# Reading a minibinder interface on SsgA

A tryptophan near the C-terminus of SsgA, a sporulation protein from Streptomyces, is the landmark of this site. On one side lies a short hydrophobic helix, and on the other a phenylalanine and a valine lead toward a histidine and a pair of aspartates.

Target sequence: MSRSSSAVPPVCREIKWKTTAFLIADSCRVPLGATVRYRSRSPFVIELTLHTPTGDTVWHLDRDMFLAGTEEPVGIGEVHIRPAPYDQVVLRLGEPSRAALIGLGRGPALRWLNTTYTVVPAGSESDHIDWRPLLDVLAD

Starting minibinder, 67 residues: MSKKKYDSVEVEIGEDDENNYVFVVLKDENGEVIAQFEFTFEGKGPKSFLEYVGRKLKKAALKVLSQ

Computed backbone of the complex, before any changes:
């Protein structure tokens, strides 16, 4: 059986950013720890983990949408991202009637996002996915 | 493409208590599933995110399958 080696992706890279996020409620901002994770084997997706007193809450975000949200309001369904005063980016996460508002530093977010695009350039995402589970079935 | 066995590529979304999934599903001319690729997201995510990423994954899969 002859196989194409083009299906083997580069080694998975993991890029993390640990920061303080702010839960925005009424007239106050509650600080909480946050970890933002990008894995090159999951190239379209950013994982935002919010470290709350009752446990971790994990949100998945589209990388391109997150980048766009640092410059202008963007969103789809339950996820909206926009720039805000004082060099912030604000995420609105969840159903409209009970959505959480999460603030992050815009400059740091943009710098971290740029690192992810250095590892997986825009348009090259498919090259980083391990398609072998799919392609191997078709080869037989 | 010397061994094309599929007629369509579709996206399906699933979830269990711990994870959300996006499947890229290959079907034959009779609609029977012959292969699928599973993309797993730990934790819960909004359905609109899964649909949006699913469209990107389908586009990426079609590109690979055309090679």
């Amino acid at each position: 059986m002859s196989r194409s080696s083009s299906a083997v992706p580069p080694v998975c890279r993991e890029i993390k950013w640990k920061t303080t996020a702010f839960l925005i409620a009424d007239s106050c901002r509650v600080p909480l720890g946050a970890t933002v994770r990008y894995r090159s084997r999951s190239p379209f997706v950013i994982e935002l983990t919010l470290h709350t007193p009752t446990g971790d809450t994990v949100w998945h975000l589209d990388r391109d949408m997150f980048l766009a949200g640092t410059e202008e309001p963007v969103g789809i369904g339950e996820v909206h991202i926009r720039p805000a005063p004082y060099d912030q980016v604000v995420l609105r996460l969840g159903e409209p009637s009970r959505a959480a508002l999460i603030g992050l530093g815009r400059g740091p977010a943009l710098r971290w996002l740029n690192t992810t695009y250095t590892v997986v350039p825009a348009g090259s995402e498919s090259d980083h996915i391990d398609w072998r589970p799919l392609l191997d079935v078709l080869a037989d | 493409m010397s061994k094309k066995k599929y007629d369509s590529v579709e996206v399906e979304i699933g979830e269990d208590d711990e994870n959300n999934y996006v499947f890229v599903v290959l079907k034959d001319e009779n609609g029977e599933v012959i292969a699928q690729f599973e993309f797993t997201f730990e934790g819960k995510g909004p359905k609109s995110f899964l649909e949006y990423v699913g469209r990107k994954l389908k586009k990426a899969a079609l590109k690979v399958l055309s090679q």

All structures and all gains or losses in binding described here are computed, with no measurement to confirm them. The binder meets the target mainly through its helix and third strand. Substitutions always refer to the binder, and each round is built on and compared with the best design so far.

## The helix face and neighboring strands

Round 1 combines I34F and F41V in the third strand with L57W in the helix. Binder Ile34 grazes target Val137 and Leu138, Phe41 rests on target Val45 and His60, and Leu57 meets target Phe44. The variant ranks far worse. Val41 loses target Val45, while Phe34 contacts target Leu138 and Trp57 adds target Ile129. Lost packing or crowding by tryptophan could be responsible, but the effects cannot be separated.

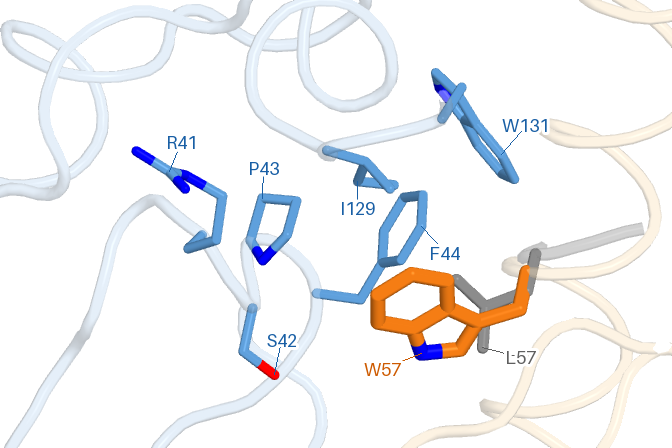
L57W near target Phe44, Ile129 and Trp131, with the old side chain gray, the new one orange and target residues blue. Each close-up shows one of several predicted models, with close polar atoms joined by dashes; some don't hold up in repeat predictions, and the text doesn't count them.

Round 2 makes Y52F, removing the hydroxyl from a helix tyrosine that lies against target Asp62 and Met65. Predicted binding is essentially unchanged, and the starting design stays. Phenylalanine keeps both neighbors and adds target Ile76, suggesting that the hydroxyl contributes little.

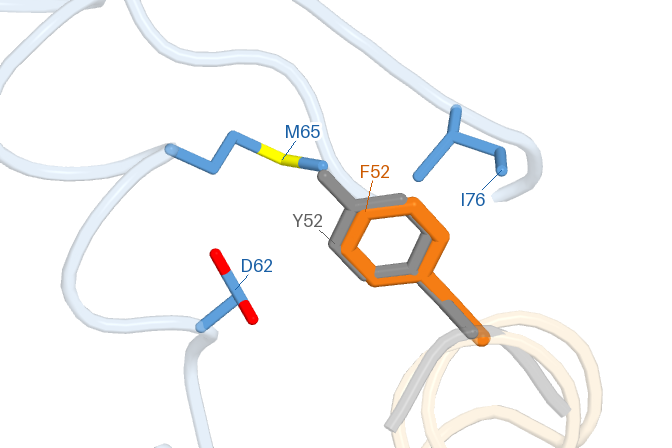
Y52F beside target Asp62, Met65 and Ile76.

In round 3, A61M lengthens a helix alanine that touches target Trp131. It ranks about the same and is not kept. Methionine also reaches target Leu134, so there seems to be room for a flexible hydrophobic chain, though little reward for it.

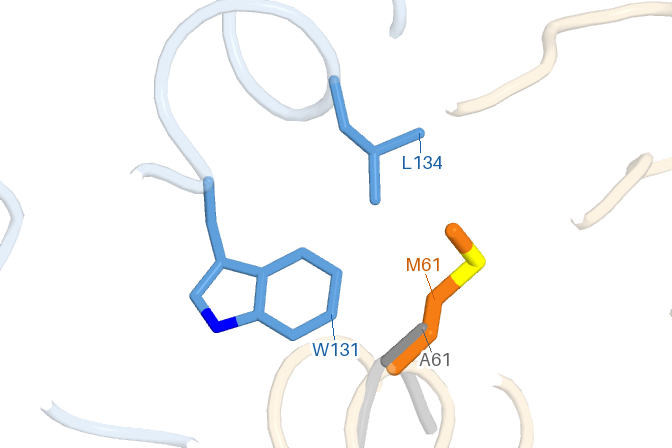
A61M with target Trp131 and Leu134.

Round 4 pairs L26P with K56G. Binder Leu26, in the second strand, contacts target Leu134 and Leu138, while Lys56, in the helix, lies on target Phe44 and forms salt bridges with target Asp62 and Asp64. The calculation disfavors the pair. Proline retains only Leu134, and glycine loses the salt bridges and scarcely reaches Phe44. Both may also unsettle the fold, since proline lacks the backbone NH used in strand pairing and glycine tends to weaken helices.

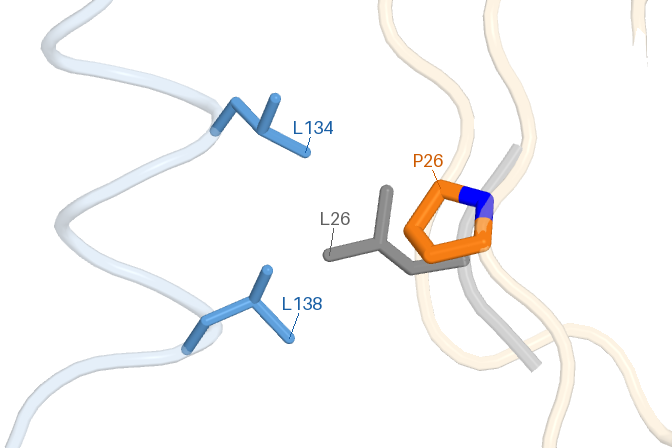
L26P next to target Leu134 and Leu138.

Round 5 makes K56M alone, replacing the same lysine between target Phe44, Asp62 and Asp64. Predicted binding is reduced. Methionine preserves the Phe44 contact but cannot form salt bridges, and binder Tyr52 loses target Met65. The likely lesson is that a long nonpolar chain does only part of lysine's job, because the aspartates favor a positive charge.

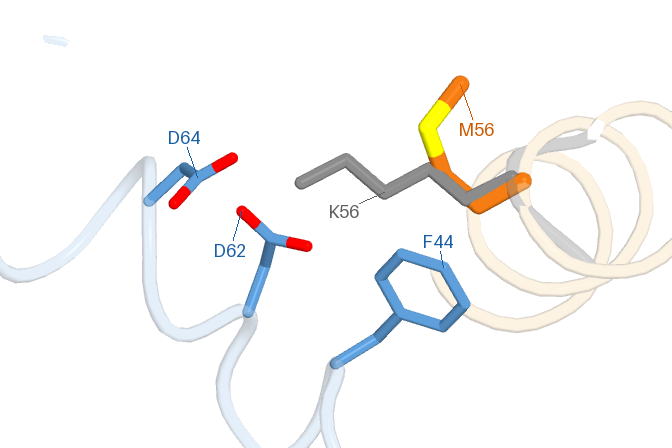
K56M with target Phe44, Asp62 and Asp64.

Round 6 combines A35L, at a third-strand alanine touching target Val137, with K56Y at the salt-bridging lysine. The result ranks far worse, and the complex cannot be modelled reliably enough to read new contacts. Tyrosine removes the positive charge and leucine might crowd the target helix, but neither explanation has a structure behind it.

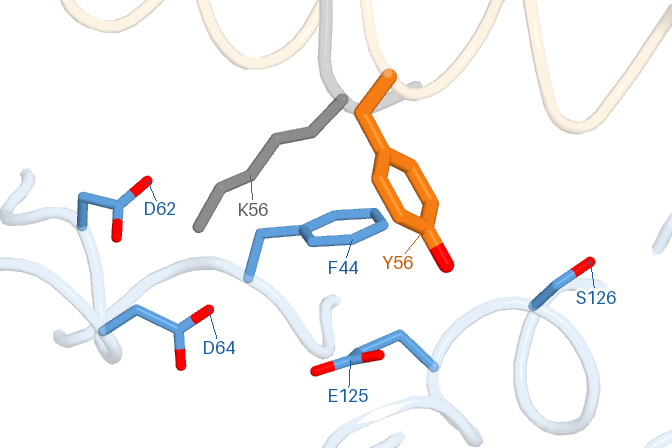
K56Y shown with target Phe44, Asp62, Asp64 and Ser126.

## Along the target's C-terminal helix

Round 7, still from the starting design, makes K5H and V64A. Binder Lys5, in the N-terminal loop, touches target Leu138, and Val64, late in the helix, touches target Trp131 and Leu135. This variant ranks better, and both substitutions carry forward. His5 has no stable partner and Ala64 keeps only Trp131, but binder Lys4 now lies against target Leu138 and forms a backbone hydrogen bond with it. The ends of the binder may settle more comfortably, although this round alone cannot assign the credit.

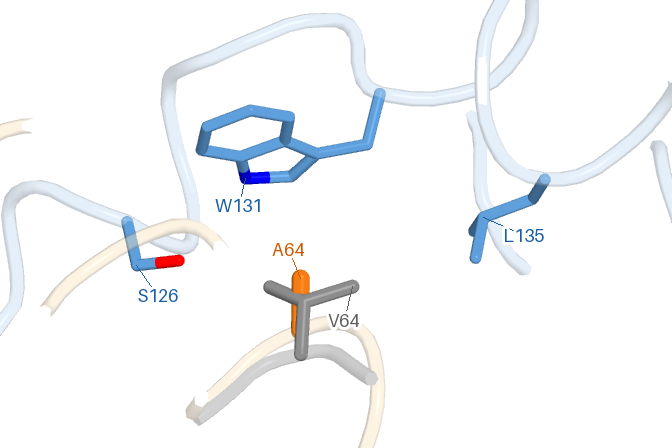
V64A near target Ser126, Trp131 and Leu135.

## Around target His60

Round 8 brings F41W and K63S. Binder Phe41 sits against target Val45 and His60, and Lys63, in the helix, hydrogen-bonds to the backbone of target Gly123. The combination is disfavored by the calculation. Tryptophan keeps the old neighbors and adds a hydrogen bond to target Ser42, whereas serine makes no lasting contact. The larger ring or the lost lysine interaction may outweigh that new bond.

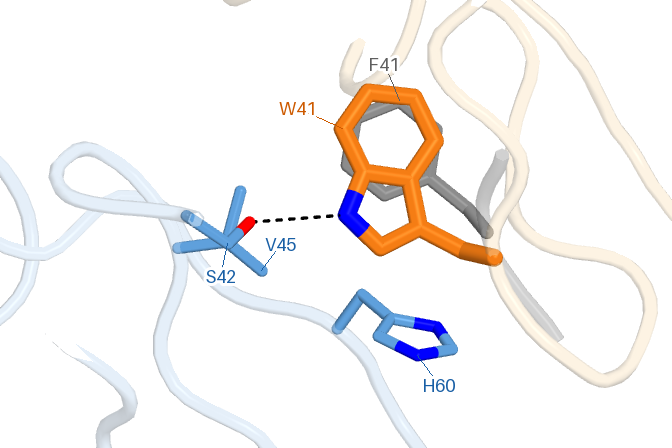
F41W among target Ser42, Val45 and His60.

Round 9 changes the same phenylalanine, on target Val45 and His60, with F41L alone. Predicted binding is improved, making this the best design so far. Leucine touches only His60, but binder Phe39 trades target Ile129 for target Ser42 and Val45, and binder Ala35 gains target Leu134. The backbone hydrogen bond from binder Lys4 disappears.

A smaller side chain plausibly lets the strand repack. That need not mean smaller is always better: valine, shorter still and branched next to the backbone, is part of the much poorer combination in round 1.

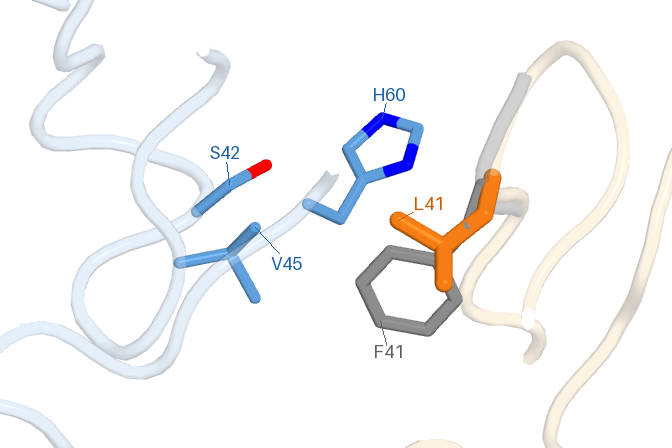
F41L among target Ser42, Val45 and His60.

## Across the hydrophobic surface

Round 10 makes S2K, I34V and A35G. Binder Ser2 and Ile34 only brush target Asp140 and Val137, respectively, while Ala35 nestles against target Leu134 and Val137. The variant ranks worse. Lys2 finds no regular partner, Val34 stays marginal, and Gly35 hardly reaches either neighbor. Losing the alanine methyl is the most visible change and a plausible cause, though it is not tested alone.

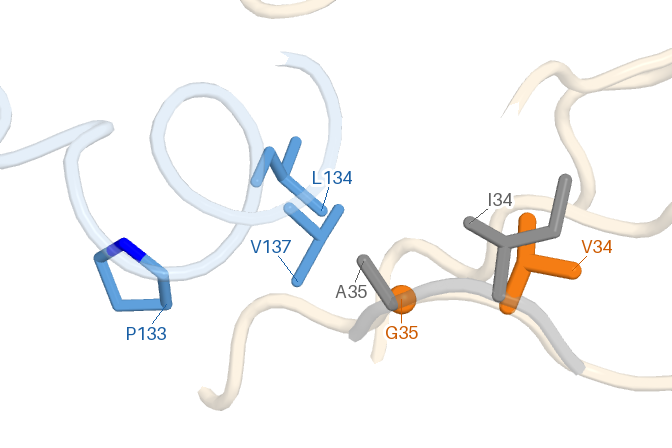
A35G and I34V opposite target Pro133, Leu134 and Val137.

Round 11 joins Y52F and V53Y in the helix. Binder Tyr52 now contacts target Asp62, Met65 and Ile76, and Val53 meets target Val45. Predicted binding is greatly reduced. Phe52 keeps the same partners and Tyr53 adds target Phe44, but the third strand shifts, with binder Ala35 losing target Leu134 and binder Phe39 losing target Ser42. Since Y52F alone is neutral in round 2, the bulk of Tyr53 is the likelier problem.

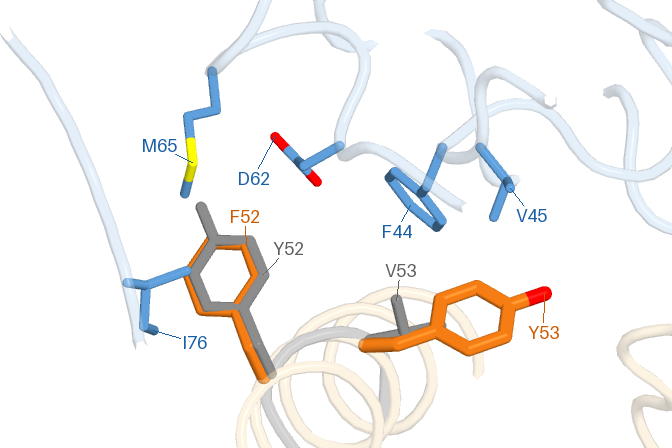
Y52F and V53Y with target Phe44, Val45, Asp62, Met65 and Ile76.

In round 12, H5K restores lysine where histidine has no consistent target contact. The calculation has no clear preference, so His5 stays. Lysine touches target Leu138 and hydrogen-bonds to the backbones of target Leu138 and Asp140, but such bonds between chain ends may be worth little in competition with water. This also points to V64A as the more likely source of the gain in round 7.

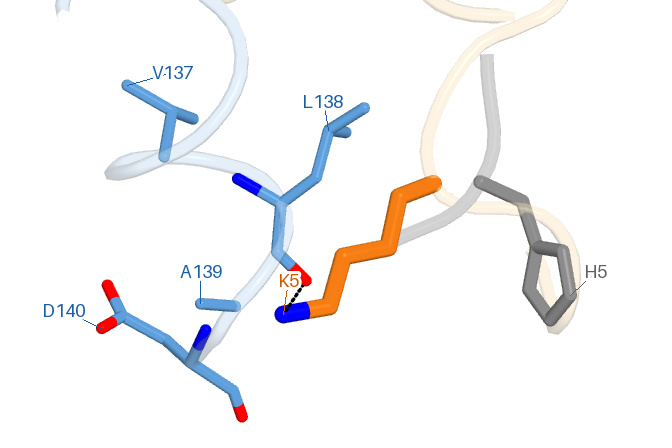
H5K beside target Val137, Leu138, Ala139 and Asp140.

Round 13 makes F37L in the third strand, where the ring contacts target Ile129, Trp131 and Leu134. It ranks worse. Leucine keeps Trp131 and Leu134 but exchanges Ile129 for target Pro133. Binder Phe39 leaves target Ser42 and Val45 for Ile129, and binder Lys63 loses its bond to target Gly123. Phenylalanine probably fills this space better and holds its neighbors in place, so the same exchange has opposite results at positions 37 and 41.

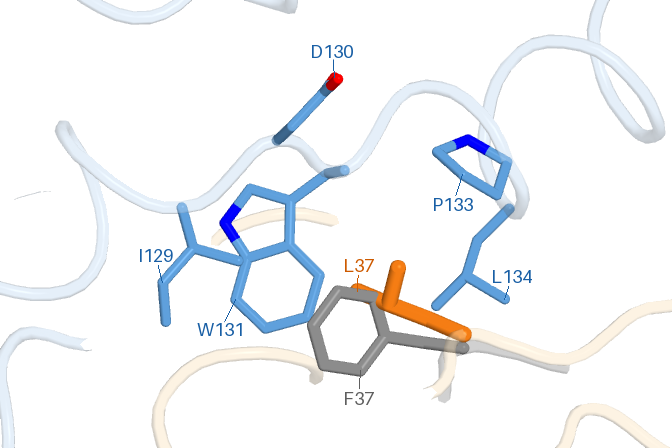
F37L with target Ile129, Trp131, Pro133 and Leu134.

## From the target's strand to Trp131

Round 14 combines E42Q, F49H and A61L. Binder Glu42, in a loop, skims target His60. In the helix, Phe49 lies across target Val45, His60, Leu61 and Asp62, and Ala61 touches target Trp131. The calculation disfavors this set.

Gln42 makes a backbone hydrogen bond with target His60, and the new leucine adds target Leu134, which binder Ala35 and Phe37 lose. His49 gives up target Val45 and His60, reaches target Met65 and Val79, and hydrogen-bonds to the backbone of target Asp62. The new polar bonds may not repay the lost hydrophobic packing, though no single substitution can be blamed.

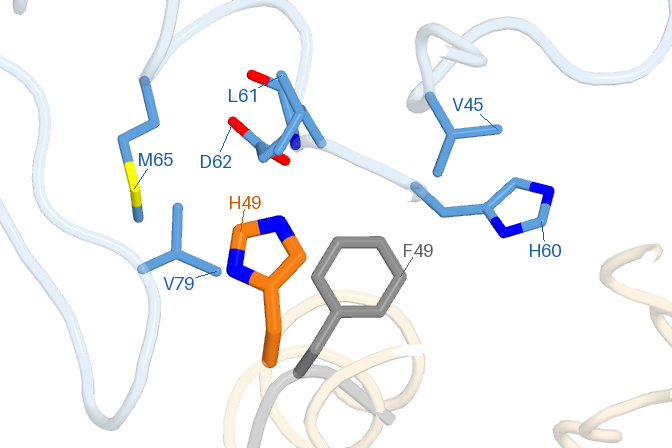
F49H among target Val45, His60, Leu61, Asp62, Met65 and Val79.

Round 15 makes G43A, G45S and Y52F. Neither binder glycine, in the loop before the helix, has a persistent target contact, while Tyr52 touches target Asp62, Met65 and Ile76. The variant is favored by the calculation, and all three substitutions are kept. Ala43 now meets target Val58, Ser45 hydrogen-bonds to target His60, and Phe52 retains the tyrosine's partners. Given round 2, the loop changes probably supply the gain, through new contacts and perhaps reduced flexibility, but their separate shares are unknown.

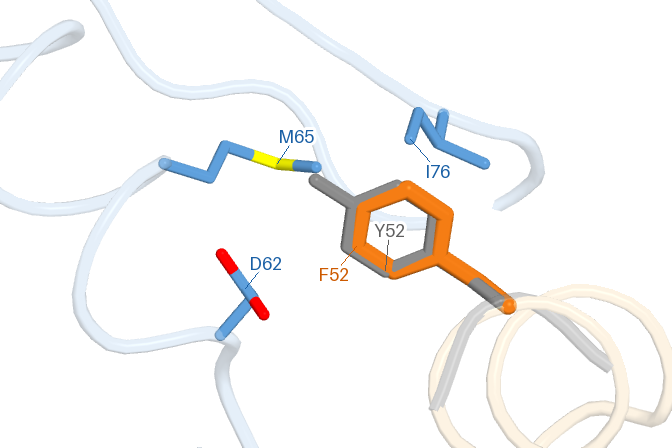
Y52F against target Asp62, Met65 and Ile76.

Round 16 introduces F37W, F49K and A61D. Binder Phe37 contacts target Ile129, Trp131 and Leu134, Phe49 covers target Val45 and His60 through Asp62, and Ala61 meets target Trp131. Predicted binding is sharply reduced, and no dependable arrangement of the complex emerges. There are no new contacts to interpret, but placing charges against nonpolar surfaces while enlarging a well-fitted ring could reasonably be costly.

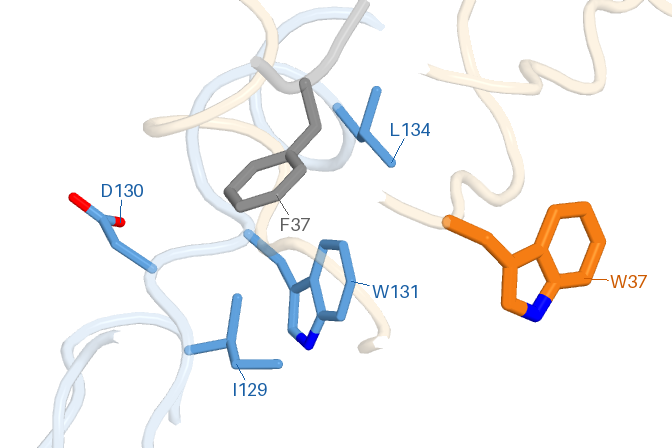
F37W, with the variant laid onto the earlier design's pose, near target Ile129, Asp130, Trp131 and Leu134.

## The whole interface

The best design overall comes from round 15. It carries K5H, F41L, G43A, G45S, Y52F and V64A, ranks far better than the start, and has a confidently predicted interface.

Final sequence: MSKKHYDSVEVEIGEDDENNYVFVVLKDENGEVIAQFEFTLEAKSPKSFLEFVGRKLKKAALKALSQ

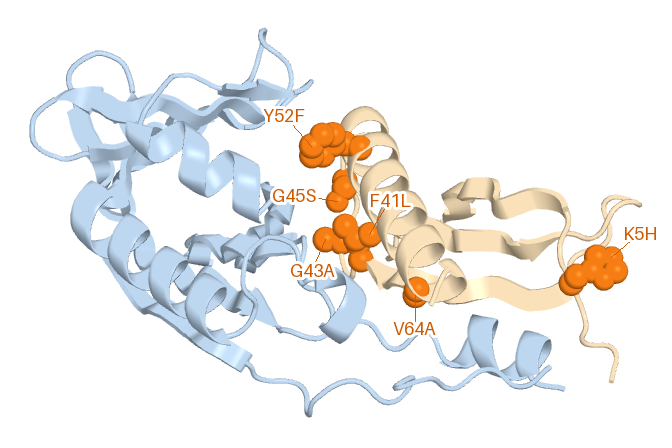
The final complex, with the target pale blue, the binder pale orange and side chains that differ from the start as orange spheres.

The predictions favor a closely fitted hydrophobic face. Binder Phe37 covers target Ile129, Trp131 and Leu134, with Leu26 and Ala35 alongside on the target's C-terminal helix. Binder Phe49, Val53, Leu57 and Ala60 cover the region around target Phe44 and Val45. The clearest polar preference is binder Lys56, whose positive charge pairs with target Asp62 and Asp64.

At the edges, the calculation prefers leucine at binder position 41, probably alanine at 64, and alanine and serine together at 43 and 45. It is largely indifferent between lysine and histidine at 5, tyrosine and phenylalanine at 52, and alanine and methionine at 61.

The predictions argue most directly against removing the charge at binder position 56 or the ring at 37. Combined substitutions also caution, less certainly, against proline at 26, glycine at 35, large aromatics at 53 or 57, polar residues at 49 and a charge at 61. Extra contacts alone are a poor guide on this target, so judge each side chain also by what it does to the packing of its neighbors.